How does a small protein grip a surface that mixes exposed aromatic rings with both acidic and basic side chains? That was the problem posed by a site on a nucleotidyltransferase domain-containing protein from Sedimentibacter. Every structure and binding outcome here was computed, and none was measured.

The target was: MINSILINYKLINELKIHENLKEDILKCVQIIVAERIPIKKIGLFGSCSRGEANATSDIDLVVITNHQTTRVERGLIFDAVNCIDLNTKCDIVFYTDEQLISSSRWFEKSIKENVIWIGGI

The starting minibinder, 71 residues long, was: NLLERLLDFAFGFASNLVDPGEDALVQQAINEFLRRFGLADRDDLSREEFRRYQKIFRDFAKAWFRGEPFQ

Backbone model:
């Protein structure tokens, strides 16, 4: 089954961040949606989503899946993204909706508070 | 406090590098990070320190779980 994730190109283009970061975000998202795992939606968080990014800031992406991912599945995506010639670094975390919603940790709560969903079914 | 937030970030980030249910391996990596960077006895962090150590931890955790040296 091919993923039917719709990338919100307009939203990415309208982000108030350095153009190099927009370019890198799009490259990463395109690679991630091409992988054969059951992705539900992809969001941008961290400094890029909070308006605090500079030209060298890391890109932080959250991938929501229908089921808990395995280390092998995550590794395939990490490897694919690491092969891209990016201007900065891209880090990716994976959750199911339940895991993200139910977490009491500051990190997961900060993702929920600041995420910009840039792709989804 | 910002040290607690760093630890929350560290658990969330590093959990993505291991299998589900391997929290002990995540804690081991975090404990070593705290030891190496002299953070084990700290009560809090400044905002600048939080941003710096958050960035460093990303690279540290990746190296740790790949069995690679960290510089």
């Amino acid at each position: 089954m091919i993923n039917s994730i719709l990338i919100n190109y307009k939203l990415i283009n309208e982000l108030k961040i350095h153009e190099n970061l927009k370019e890198d975000i799009l490259k990463c998202v395109q690679i991630i949606v091409a992988e054969r795992i059951p992705i539900k939606k992809i969001g941008l968080f961290g400094s890029c989503s909070r308006g605090e990014a500079n030209a060298t800031s890391d890109i932080d992406l959250v991938v929501i899946t229908n089921h808990q991912t395995t280390r092998v599945e995550r590794g395939l995506i990490f490897d694919a993204v690491n092969c891209i010639d990016l201007n900065t670094k891209c880090d990716i975390v994976f959750y199911t909706d339940e895991q993200l919603i139910s977490s009491s940790r500051w990190f997961e709560k900060s993702i929920k508070e600041n995420v910009i969903w840039i792709g989804g079914i | 406090n910002l040290l607690e937030r760093l630890l929350d970030f560290a658990f969330g980030f590093a959990s993505n590098l291991v299998d589900p249910g391997e929290d002990a391996l995540v804690q081991q990596a975090i404990n070593e990070f705290l030891r190496r960077f002299g953070l084990a006895d700290r009560d809090d962090l400044s905002r600048e320190e939080f941003r710096r150590y958050q960035k460093i931890f990303r690279d540290f955790a990746k190296a740790w779980f790949r069995g690679e040296p960290f510089q």

The binder's first helix lay against the target's W106, F107 and F78, the following loop reached target R71, and the third helix faced a cluster of aspartates. Each round made one or more swaps in the working design, the best so far.

## Round 1: D19E

If D19E was applied, predicted binding went down. Binder D19, in the loop, had formed a salt bridge with target R71. Glutamate kept the charge and added a carbon, yet the binder could no longer be placed reliably, leaving the cause unclear.

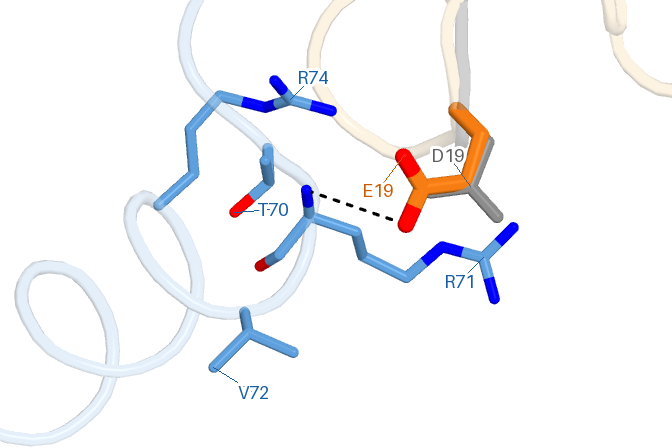
D19E near target R71 and R74, with the old side chain gray, the new one orange and target residues blue. Only one of the repeated predictions is pictured each time, with dashes for its possible hydrogen bonds; the text follows the consensus of the predictions, so the two can differ.

## Round 2: R5K

Modeling suggested that, upon R5K, the binder roughly retained its affinity. Either side chain rested against target W106 from the first helix, as long cationic side chains often do. Binder F65 gained a backbone hydrogen bond to target R71, but without clear benefit, so R5 stayed.

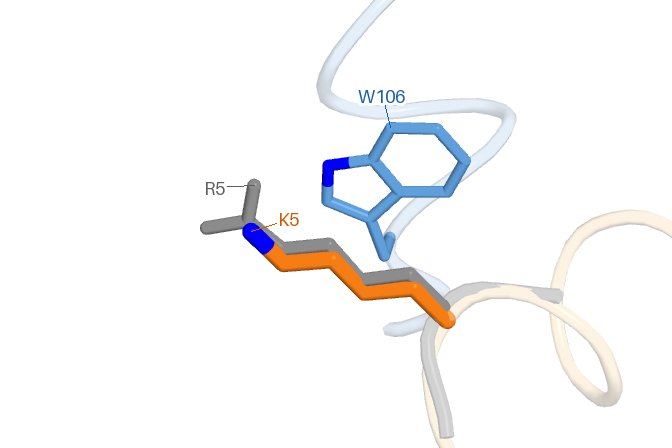
R5K beside target W106.

## Round 3: P20R, E22D, R66Y

With P20R, E22D and R66Y, the binder was predicted to bind less avidly. In the loop, P20 had leaned on target Q68 and E22 had grazed R71, while R66, in the third helix, had brushed target N82. No dependable complex emerged, and the blame could not be divided.

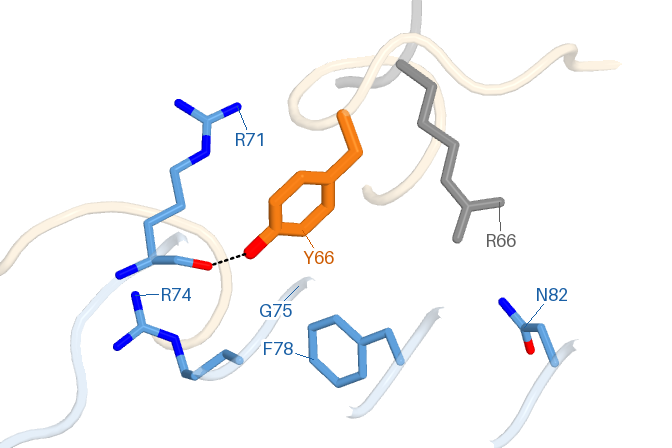
R66Y near target G75, F78 and N82.

## Round 4: R58L

Predicted binding after R58L: reduced. From the third helix, binder R58 had formed salt bridges with the target's D58, D60 and D91. Leucine offered those acids no charge, which probably explained why the binder's placement became uncertain.

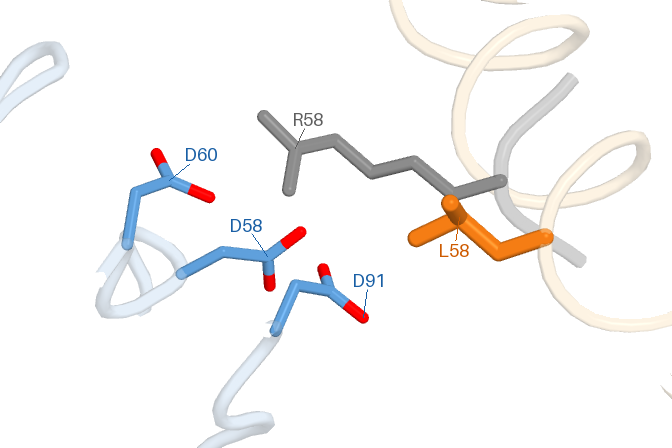
R58L facing target D58, D60 and D91.

## Round 5: R58K

When R58K was applied, predicted binding went up. Lysine kept the same salt bridges and also packed against target D91. Perhaps its compact charged tip fitted among the aspartates better than arginine's broad one. K58 entered the working design.

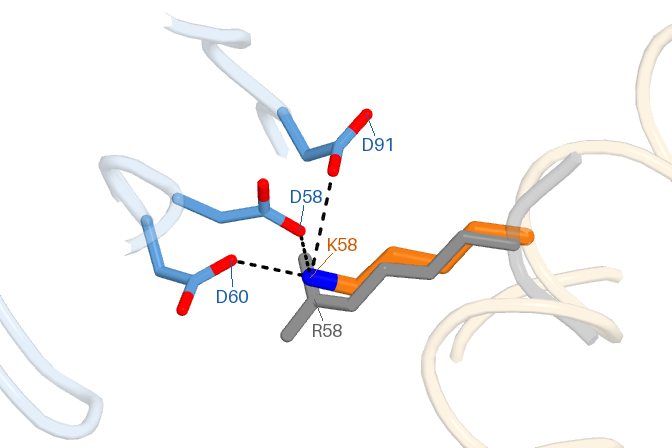
R58K facing target D58, D60 and D91.

## Round 6: K58G

Modeling suggested that, upon K58G, the binder lost a great deal of affinity. Glycine removed the side chain that had bridged the target's aspartates, and no trustworthy complex remained. As with leucine, lost charge was the likely cause, and glycine may also have loosened the helix.

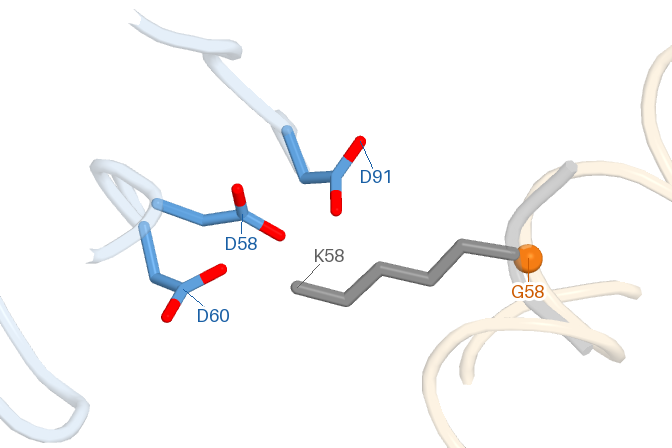
K58G facing target D58, D60 and D91.

## Round 7: V18L

With V18L, the binder was expected to bind less avidly. This loop position hydrogen-bonded to target R74 through its backbone both before and after, so the contacts did not explain the loss.

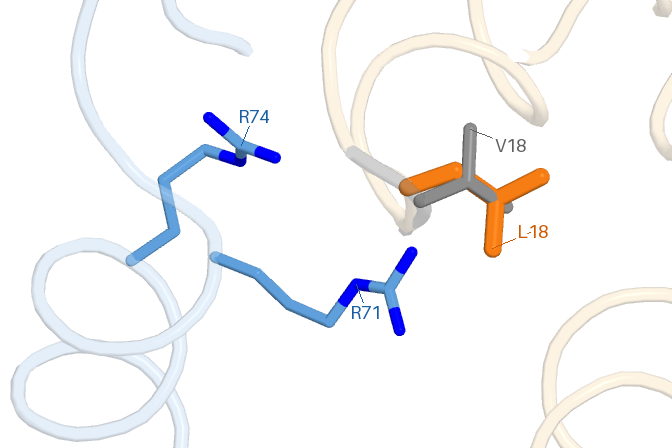
V18L near target R71 and R74.

## Round 8: D19E, K62S, F65K

Predicted binding after D19E, K62S and F65K: sharply reduced. Binder D19 and the backbone of F65 had contacted target R71, while binder K62 had paired with target D91. Afterward, the binder had no reliable position. Removing a salt bridge or putting lysine near an arginine could have hurt, but neither was tested alone.

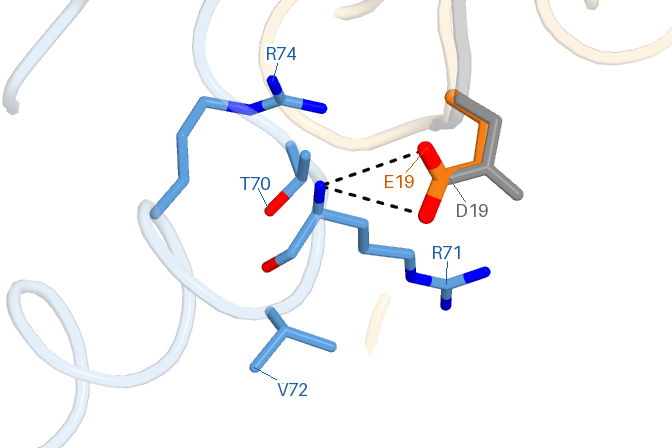
D19E near target T70, R71, V72 and R74.

## Round 9: F9M, L17F, F65L

When F9M, L17F and F65L were applied together, predicted binding rose. In the first helix, M9 kept the contact with target F107, and F17 kept that with target F78, now ring against ring. L65 gave up the backbone bond to target R71.

Elsewhere, binder N16 settled against target R74, binder R66 met target F78, and binder D19 regained a salt bridge to R71, although K58 lost its bridge to target D58. Better hydrophobic fit was plausible, but no single swap could claim it. All three were carried forward.

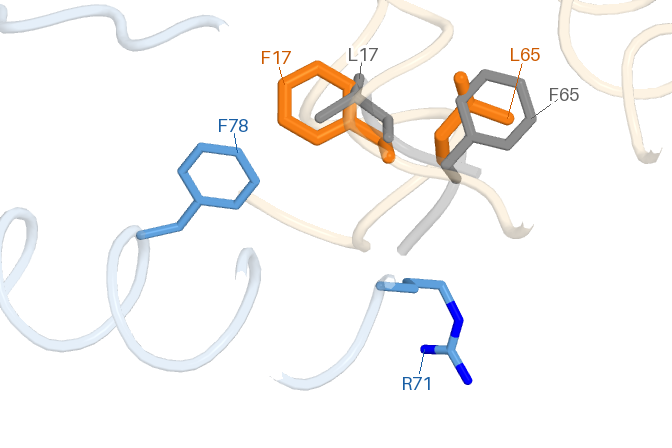
L17F and F65L near target R71 and F78.

## Round 10: K55Y

Modeling suggested that K55Y cost the binder much of its affinity. K55, in the third helix, had only skimmed target T56 and D58. Tyrosine packed against that aspartate, but binder R66 and E68 lost their holds on target F78 and N82. A bulky neutral ring beside the acids may have shifted the helix.

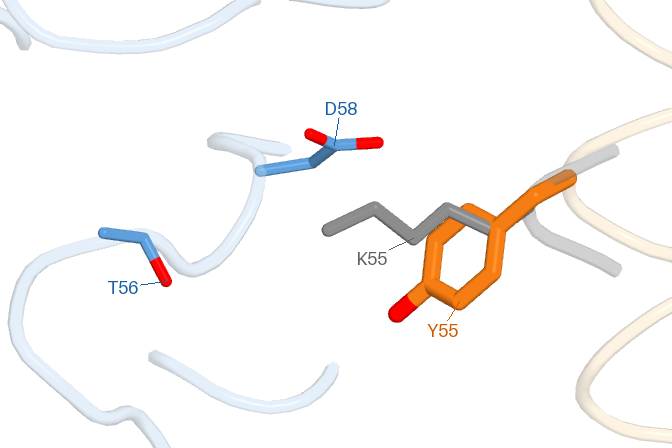
K55Y beside target T56 and D58.

## Round 11: N16Q

With N16Q, the binder was predicted to bind more avidly. Like asparagine, this first-helix glutamine touched target V93, hydrogen-bonded to the backbone of F94, and used its own backbone to bond with R74, though it no longer packed there. No new contact explained the gain; perhaps the extra carbon eased the reach to the strand. Q16 joined the working design.

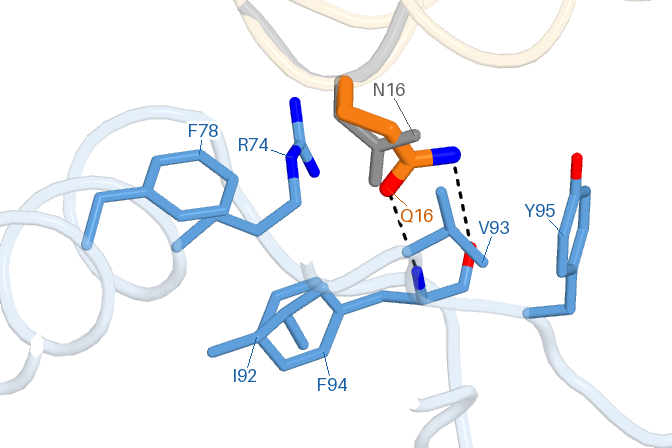
N16Q among target R74, V93 and F94.

## Round 12: Q16R

Predicted binding after Q16R: greatly reduced. Glutamine had bonded to the backbone of target F94, whereas arginine yielded no convincing complex. It may have been too long, or repelled by target R74.

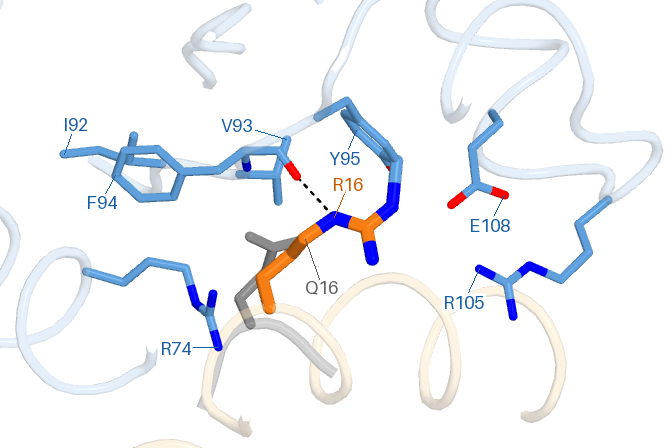
Q16R among target R74, F94, R105 and E108.

## Round 13: F50P

When F50P was applied, predicted binding fell steeply. F50, in the third helix, had rested on target W106, and proline made no lasting contact. Binder F13 found new hydrophobic partners, but binder K62, R66 and E68 lost contacts. Proline probably disturbed the helix as well as removing an aromatic ring.

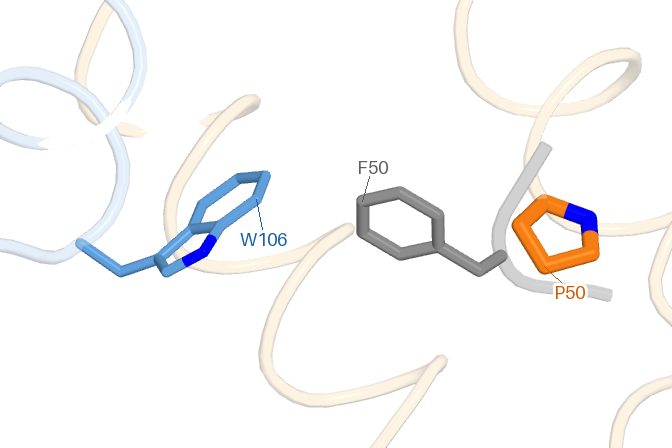
F50P beside target W106.

## Round 14: D19E

Modeling suggested that, upon D19E, the binder this time retained about the same affinity. Glutamate preserved the packing and salt bridge with target R71 and added a hydrogen bond to its backbone. D19 stayed, but notice that this same swap had hurt in round 1: its effect apparently depended on the surrounding design.

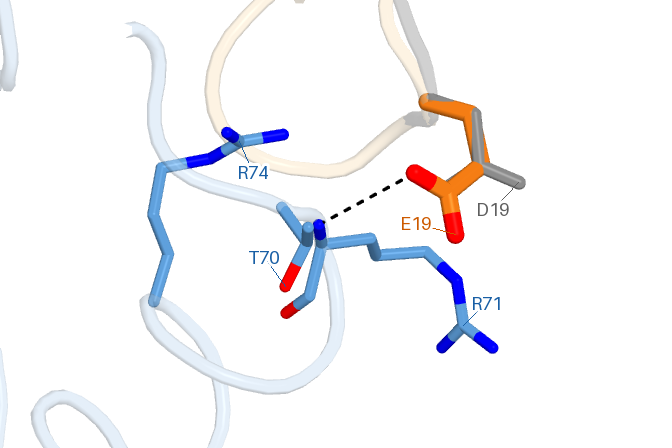
D19E near target T70, R71 and R74.

## Round 15: V18Q

With V18Q, the binder was expected to hold the target less avidly. The backbone bond to target R74 survived, so again the contacts gave no answer. Since leucine had also fallen short, valine's short, branched shape may have helped set the loop.

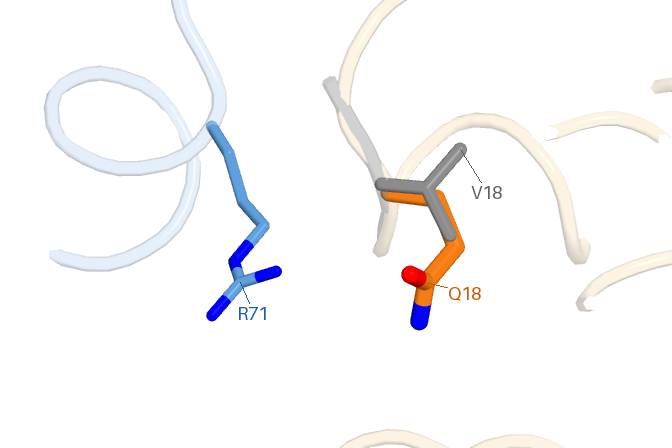
V18Q near target R71.

## Round 16: Q16I

Predicted binding after Q16I: much reduced. Isoleucine lay against target R74 and F78, abandoning V93 and the hydrogen bond to F94. Binder F13 and K58 gained contacts, while F50, K62 and R66 lost some. Taken with arginine, this suggested that the position needed a neutral amide to engage the strand.

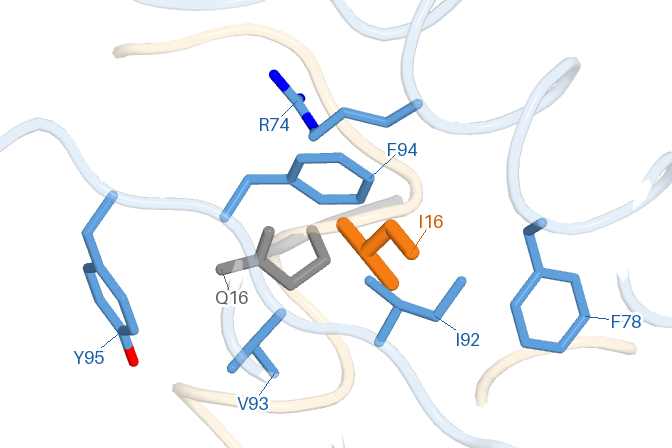
Q16I among target R74, F78, V93 and F94.

## What the target wanted

The best design came from round 11 and carried F9M, N16Q, L17F, R58K and F65L. It was predicted to bind far better than the starting one.

Its sequence was: NLLERLLDMAFGFASQFVDPGEDALVQQAINEFLRRFGLADRDDLSREEFRRYQKIFKDFAKAWLRGEPFQ

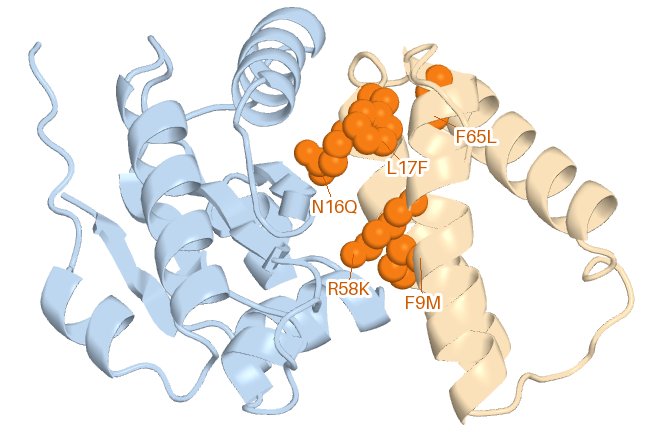
The final complex, with the target pale blue, the binder pale orange and side chains changed from the start as orange spheres.

So what should we take away? The predictions favored positive charge facing the target's D60 and D91, with lysine the best residue tried at binder position 58 and K62 alongside. At binder position 16 they favored a neutral amide, preferably glutamine, bonded to the backbone of target F94. Hydrophobic side chains covered the target's rings: binder F50 on W106, M9 on F107 and F17 on F78, the last two supported only as a package with L65. In the loop, they favored valine at 18, and accepted either acid at 19 opposite target R71 once the other swaps were in place.

They disfavored an uncharged residue at binder position 58, arginine or isoleucine at 16, larger side chains at 18, tyrosine at 55 and proline at 50.